The starting design is a 75-residue minibinder that rests two helices against a putative 3-methyladenine DNA glycosylase from bacteria.

Target sequence: MSLALPAPALAPLLLGASLTVRGCTGRIVETEAYTPDDPASHSFPGPTRRNAAMFGPPGHAYVYRIYGLHWCLNVVGLPGHAVLIRALEPLSGLEAMQARRGPGKPLCKGPGMLAEALGITGADDARPFDSADFSLTLDPPEAYLTGTRIGITKAADWPLRFGLTGSRHLSRGF

Starting binder: MTRRERRRARRRIRRLEAAGLAVDDFALSIKRLSRRAARRGDDREAERLEDIAMRYEQASLALWFEEGFVERRLR

The two are predicted to dock like this:
Amino acid sequence: MSLALPAPALAPLLLGASLTVRGCTGRIVETEAYTPDDPASHSFPGPTRRNAAMFGPPGHAYVYRIYGLHWCLNVVGLPGHAVLIRALEPLSGLEAMQARRGPGKPLCKGPGMLAEALGITGADDARPFDSADFSLTLDPPEAYLTGTRIGITKAADWPLRFGLTGSRHLSRGF
Amino acid sequence: MTRRERRRARRRIRRLEAAGLAVDDFALSIKRLSRRAARRGDDREAERLEDIAMRYEQASLALWFEEGFVERRLR
Repeated sequence: MSLALPAPALAPLLLGASLTVRGCTGRIVETEAYTPDDPASHSFPGPTRRNAAMFGPPGHAYVYRIYGLHWCLNVVGLPGHAVLIRALEPLSGLEAMQARRGPGKPLCKGPGMLAEALGITGADDARPFDSADFSLTLDPPEAYLTGTRIGITKAADWPLRFGLTGSRHLSRGF
Repeated sequence: MTRRERRRARRRIRRLEAAGLAVDDFALSIKRLSRRAARRGDDREAERLEDIAMRYEQASLALWFEEGFVERRLR
């Protein structure tokens, strides 16, 4: 199945997928789509040094950090289209995830949390999902939840946040 | 783009980055306070503090977008 899709099609397709990074695996339960004509998308100004991976090959990571905040992992579709991975259900490698996150903290109930849990940094930017320690295995659902995206002010009413129905691992309700 | 315009754009990028780092430091401090409130069972205060932190994160994001637009002019 090709990942060379517009982000609004790719984002729900990635729900249910197994994401494996550094021996840890989680199921994707929440995604958001960003497109080049979207004023909330990092691709809206066109290519820059910081967002170059967004315009690269489909099926590669775009990893960024907004200044002093945490890293965020995206999966690139068509050039300028990216899907933010917002939350995972942790499946394996939980001890390593907890060690990175710290005792008692939630592992993957937010984009920064899951990036920290998996040890994702800017070193993973533009990386293909094609190795045992950095891979995706698709398992798309028949139905999913759709809502508005979190933490943006432009295009705030666009229905580009997607969630796996019934999951208790979402970062925020729909 | 002239040499002078390019220097001005680079200076603006540095200023935006410094401001964004400062805003994010504050947002992360507020998130720590929110987590403390949640641990002591004060869920109303924890939610109020998380809302405040989110507003600072939105401001940081706006600075990040502005920096991207300025950098686009250099490329």

On the binder's first helix, Glu17, Leu21, Asp24 and Leu28 meet the target's Tyr67–Leu69 loop. On the second, Trp64 sits among the target's His42, Arg50, Ile66 and Tyr67, while Phe69 covers its Phe44 and Pro45. All structures and effects here come from computation, not experiment. Each candidate is compared with the template, the best design so far.

## Candidate 1

D24S: keep or toss, binding-wise?

Prediction: Toss; binding worsens greatly. The binder's Asp24 packs against the target's Gly68 and Leu69 and hydrogen-bonds to their backbone. Serine yields no reliable pose, so this template may depend on that anchor.

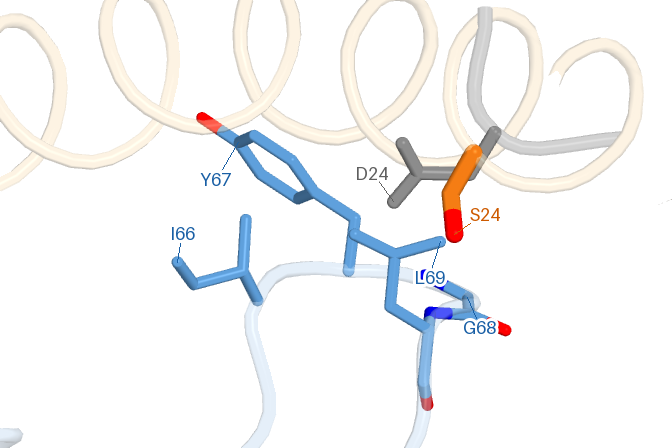
D24S overlaid on the earlier pose near target Ile66–Leu69, with the old side chain gray, the new one orange and target residues blue. Dashes in these pictures mark polar contacts in a single prediction; the description keeps to bonds found in a majority of the models.

## Candidate 2

Is Q58N worth ordering: does it bind better or worse than the template?

Prediction: Much worse. The binder's Gln58 rests against the target's Thr153. Asparagine, one carbon shorter, may fall short, though no dependable pose emerges to check.

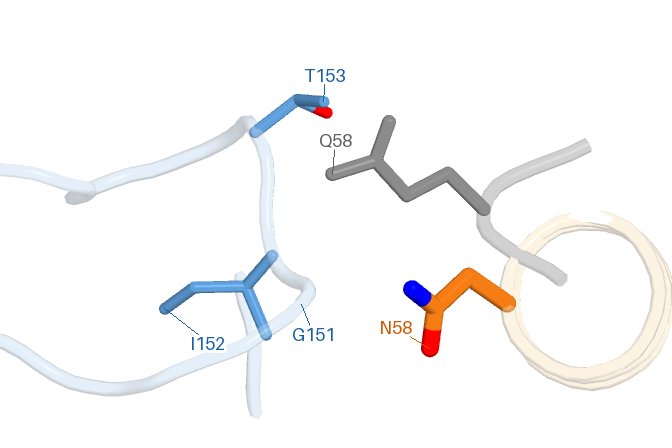
Q58N beside target Gly151, Ile152 and Thr153.

## Candidate 3

Does R75Q help or hurt?

Prediction: It helps, and joins the template. Both side chains merely graze the target's Pro47 and Thr48, so contacts do not explain the gain. Shedding positive charge near the target's Arg49 might contribute.

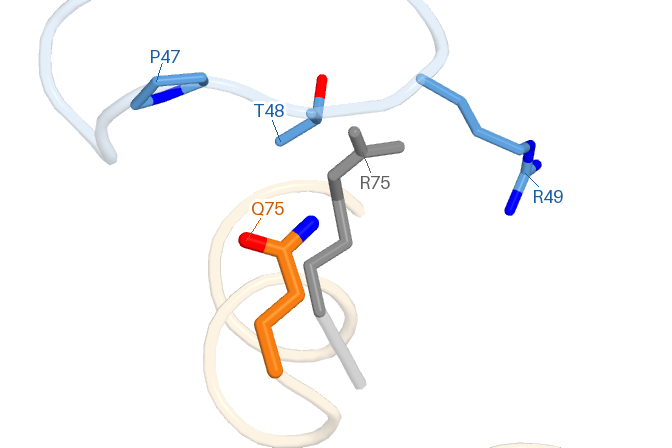
R75Q beside target Pro47, Thr48 and Arg49.

## Candidate 4

Should we keep or toss L28G?

Prediction: Keep; binding improves greatly, giving a new template. The binder's Leu28 packs against the target's Leu69, whereas glycine just brushes its Tyr67. The binder shifts, and its Glu17 leaves the target's Tyr67 to form salt bridges with Arg49 and Arg50. Removing bulk probably permits this better seating.

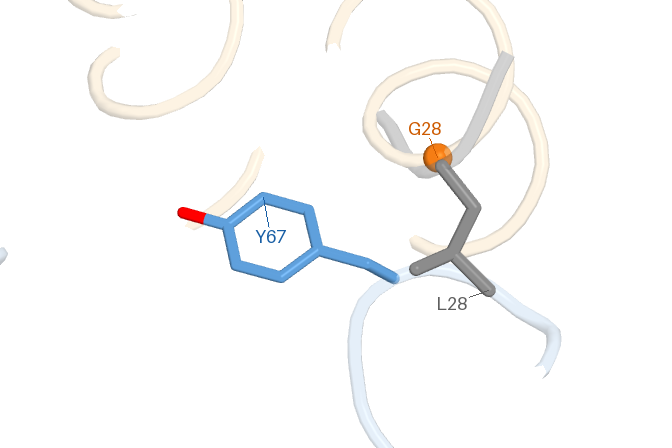
L28G near target Tyr67, with the old binder overlaid on the new pose.

## Candidate 5

Would R72V bind better or worse than the template?

Prediction: Worse; binding drops. The binder's Arg72 lies along the target's Gly46 and Pro47. Valine reaches only Gly46, apparently covering too little of the loop in this setting.

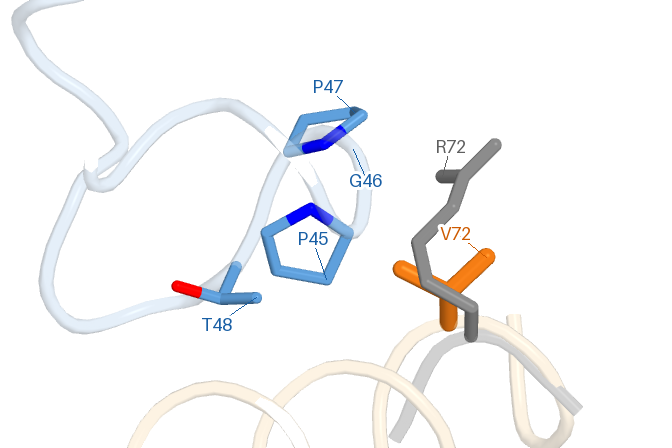
R72V beside target Pro45–Thr48.

## Candidate 6

Do D24W, E57F and W64E together help or hurt?

Prediction: They hurt badly, leaving no credible pose. In the template, Asp24 and Glu57 flank the target's Ile66 and Tyr67, and Trp64 packs against its His42 and Arg50. Crowding and lost aromatic packing are both plausible, but no single replacement can be blamed.

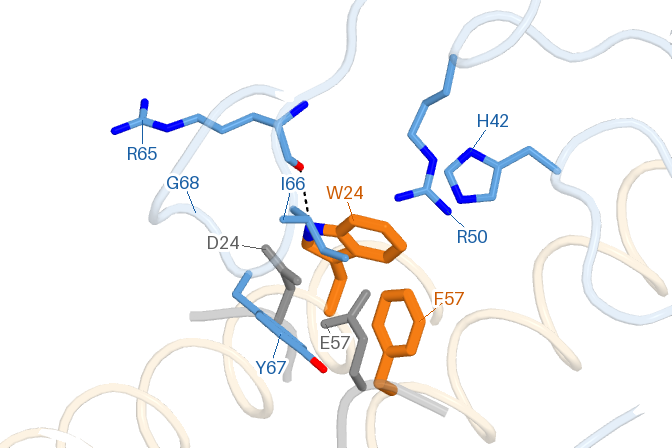
D24W and E57F, with target His42, Arg50 and Arg65–Gly68.

## Candidate 7

Is E17D one to keep or toss?

Prediction: Toss; binding weakens. The binder's Glu17 pairs with the target's Arg49 and Arg50, but aspartate holds only Arg50. The binder's Trp64 also loses the target's His42. With charge unchanged, reach seems to matter.

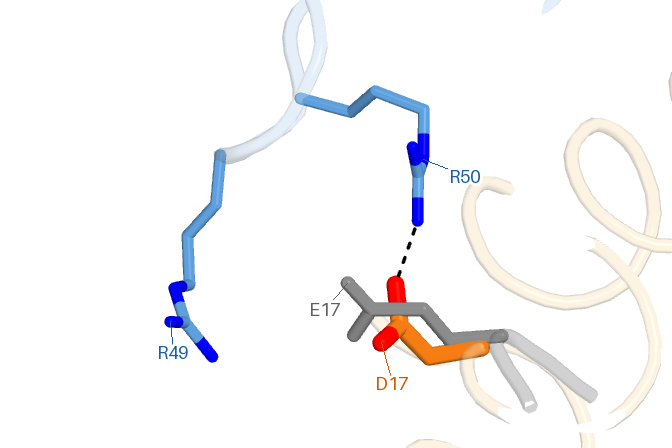
E17D beside target Arg49 and Arg50.

## Candidate 8

If we order D24W, E57W and W64Y together, is binding better or worse?

Prediction: Far worse, with no trustworthy pose. Binder position 64 stays aromatic, but tryptophans displace both acids flanking the target's Ile66 and Tyr67. That edge may lack room for them, though the individual effects are unresolved.

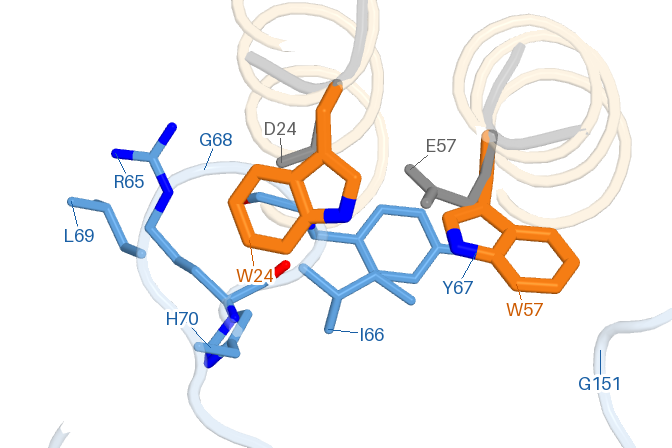
D24W and E57W overlaid on the earlier pose, near target Arg65–His70 and Gly151.

## Candidate 9

Does L61E help or hurt?

Prediction: It hurts. The binder's Leu61 packs against the target's Ala40, which glutamate hardly reaches, and the binder's Gln58 loses hydrogen bonds to the target's Gly151 and Thr153. The new charge seems to find no partner to compensate.

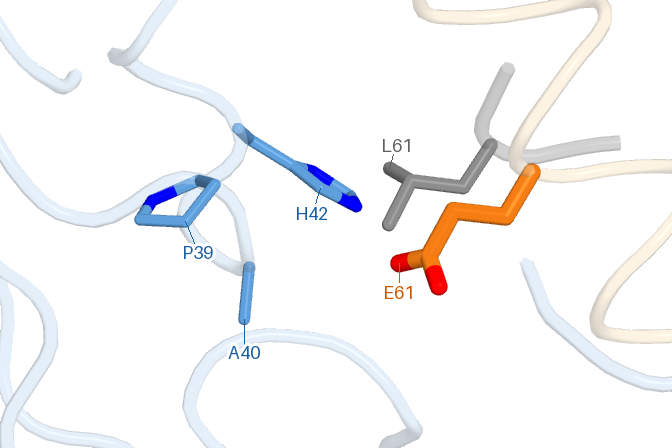
L61E beside target Pro39, Ala40 and His42.

## Candidate 10

F69V: keep or toss?

Prediction: Toss; binding falls steeply. The binder's Phe69 covers the target's Phe44 and Pro45, while valine makes no lasting contact. The binder's Glu17 also loses the target's Arg50. This patch probably needs a broad ring.

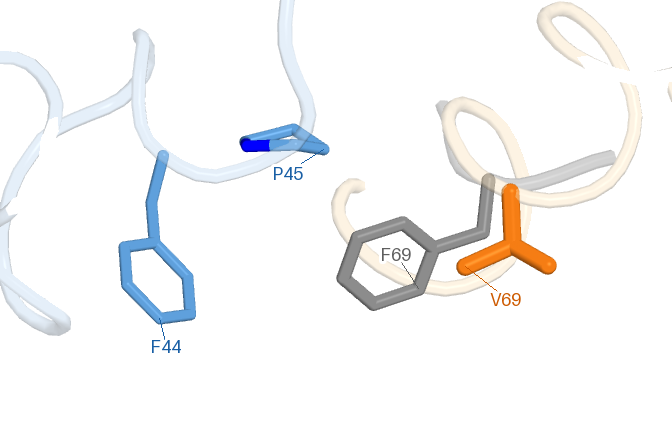
F69V beside target Phe44 and Pro45.

## Candidate 11

Before ordering L61V, should we expect better or worse binding?

Prediction: Worse. Valine gives up leucine's contact with the target's Ala40, and the binder's Glu17 separates from the target's Arg50. Being hydrophobic is apparently insufficient if the side chain cannot reach.

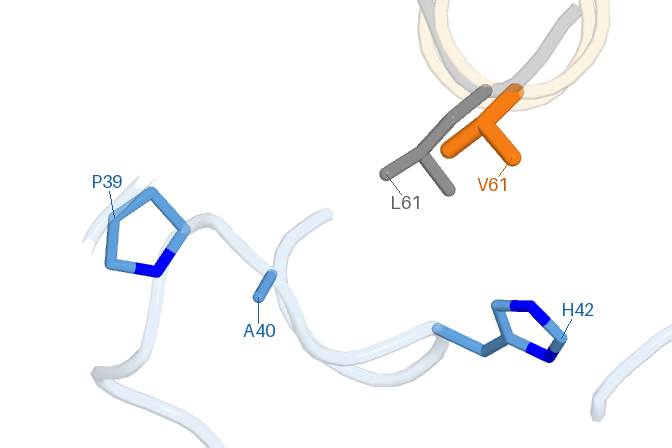
L61V beside target Pro39, Ala40 and His42.

## Candidate 12

Does combining D25V, A53M and G68T help or hurt?

Prediction: It hurts severely, and no convincing pose remains. The binder's Asp25, Ala53 and Gly68 only skim the target, so contacts say little. Added bulk or beta-branched residues within helices could be responsible.

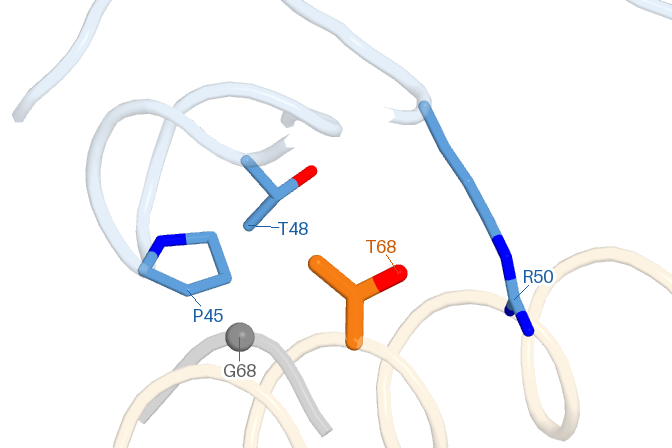
G68T beside target Pro45, Thr48 and Arg50.

## Candidate 13

L61Q, F65Q and R72V together: keep or toss?

Prediction: Keep; binding improves, and all three enter the template. Binder position 61 trades packing on the target's Ala40 for a hydrogen bond to His42. Position 65 trades packing on the target's Pro39, Ser41, Phe44 and Pro45 for hydrogen bonds to Lys154 and the Pro39 backbone. Val72 rests on the target's Pro45 and Gly46.

Since R72V alone scored as a loss, the glutamines may supply the gain, but neither is tested separately.

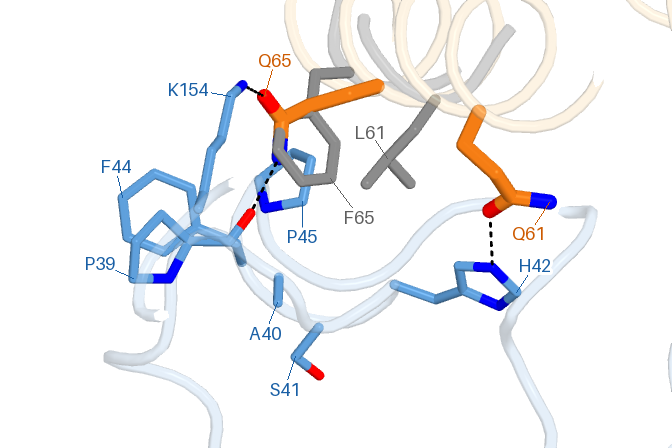
F65Q and L61Q, with target Pro39–His42, Phe44, Pro45 and Lys154.

## Candidate 14

Would a variant carrying Q61N, E67S and F69Y bind better or worse?

Prediction: Much worse. The binder's Asn61 loses the hydrogen bond to the target's His42, and Ser67 loses the salt bridge to its Arg50. The binder's Tyr69 still covers the target's Phe44 and Pro45, making the shortened side chains the likelier, though unproven, causes.

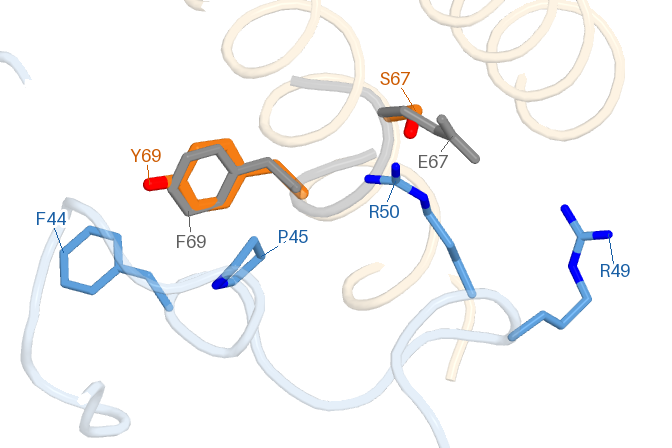
F69Y and E67S, with target Phe44, Pro45, Arg49 and Arg50.

## Candidate 15

Do R35E, W64P and V72L help or hurt?

Prediction: They hurt greatly; the binder has no reliable placement. In the template, Arg35 makes no stable contact, Val72 meets the target's Pro45 and Gly46, and Trp64 packs against its His42, Arg50 and Tyr64. Proline removes that ring and tends to break helices, making it the chief suspect.

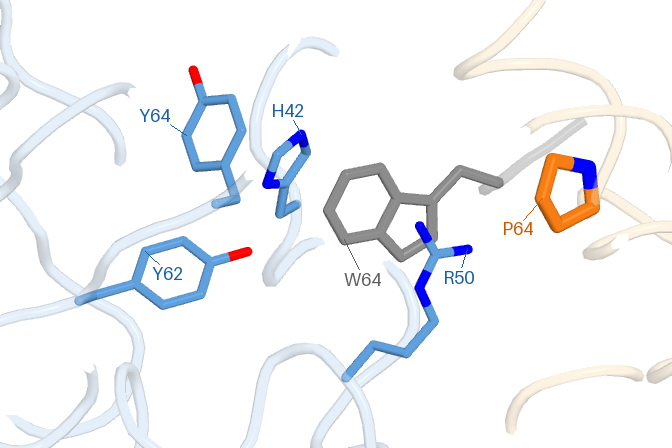
W64P overlaid on the earlier pose, near target His42, Arg50, Tyr62 and Tyr64.

## Candidate 16

Do we keep or toss D24N?

Prediction: Toss; binding worsens sharply. The binder's Asp24 hydrogen-bonds to the backbone of the target's Tyr67 and Gly68; asparagine bonds to Ile66 and Tyr67 instead. The pose moves, and the binder's Glu17 loses the target's Arg49. Swapping an acceptor oxygen for a donor group may favor this different alignment.

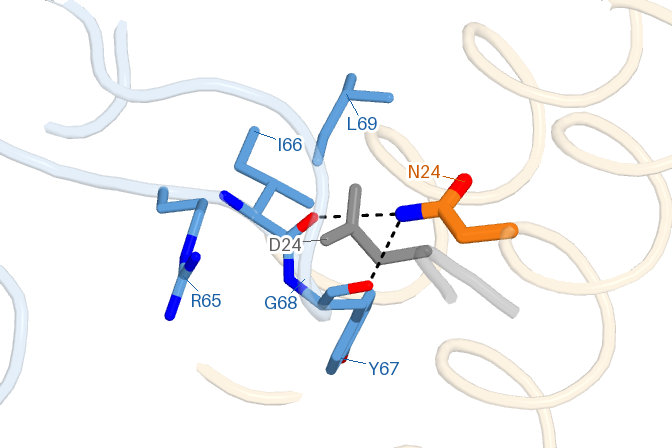
D24N beside target Arg65–Leu69.

## Candidate 17

Is F69W a better or worse order than the template?

Prediction: Neither, it's about the same, so the template stays. Tryptophan covers the target's Phe44 and Pro45 as phenylalanine does, suggesting that either ring suffices.

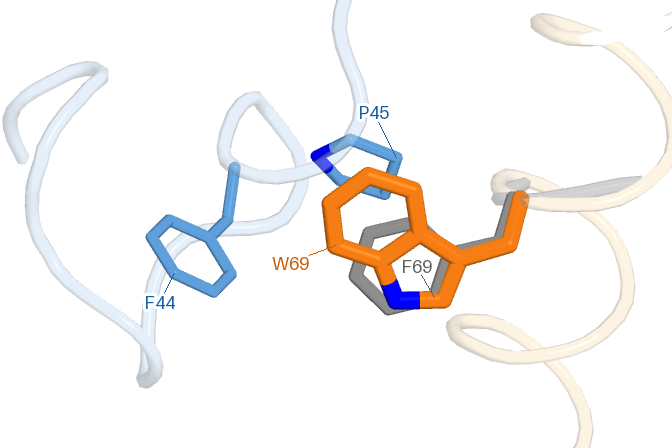
F69W beside target Phe44 and Pro45.

## Candidate 18

On the current template, does D24S help or hurt?

Prediction: Neither, and Asp24 is retained. Serine loses packing against the target's Ile66 and Tyr67 but preserves the hydrogen bonds to the Tyr67 and Gly68 backbone. Those bonds may matter more than charge. The same replacement fared very poorly in the starting design, so tolerance seems to depend on the surrounding sequence and pose.

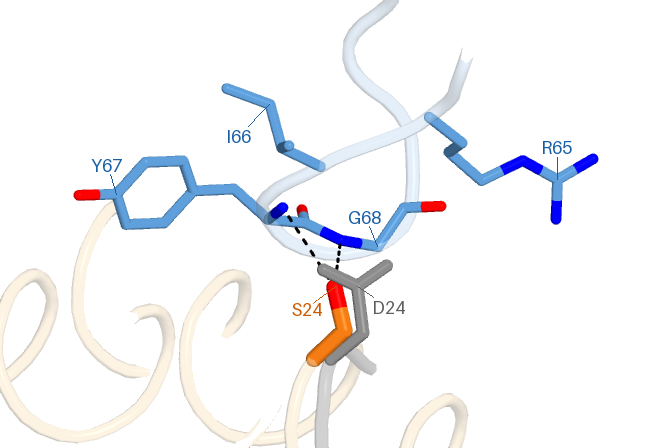
D24S beside target Arg65–Gly68.

## What this target wants

The best design is candidate 13, carrying L28G, L61Q, F65Q, R72V and R75Q. It has a confidently modelled interface and is predicted to bind far better than the start.

Its sequence: MTRRERRRARRRIRRLEAAGLAVDDFAGSIKRLSRRAARRGDDREAERLEDIAMRYEQASQALWQEEGFVEVRLQ

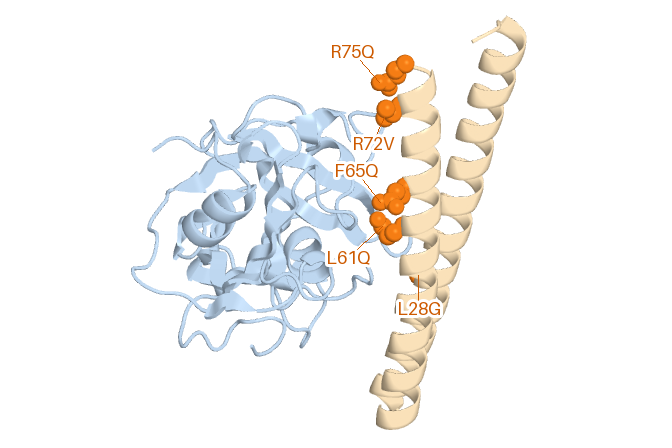
The whole final complex, with the target pale blue, the binder pale orange and side chains that differ from the start as orange spheres.

On the first helix, the predictions favor glutamate at 17, long enough to reach the target's Arg49 and Arg50, and glycine over leucine at 28. Position 24 should hydrogen-bond to the target's Tyr67–Gly68 backbone, using aspartate or, in the later pose, serine.

On the second helix, they favor phenylalanine or tryptophan at 69 over the target's Phe44 and Pro45, and glutamine at 58 beside its Gly151 and Thr153. Glutamines at 61 and 65, reaching the target's His42, Pro39 and Lys154, are favored as a set with Val72. The binder's Trp64, Glu57 and Glu67 also appear worth preserving, though they are only replaced in combinations. At the tail, glutamine is preferred to arginine.

The predictions discourage shortening the side chains at binder positions 17, 58, 61 and 69, and placing asparagine at 24 or glutamate at 61. Less certainly, they warn against bulky rings at 24 and 57 and proline within the second helix.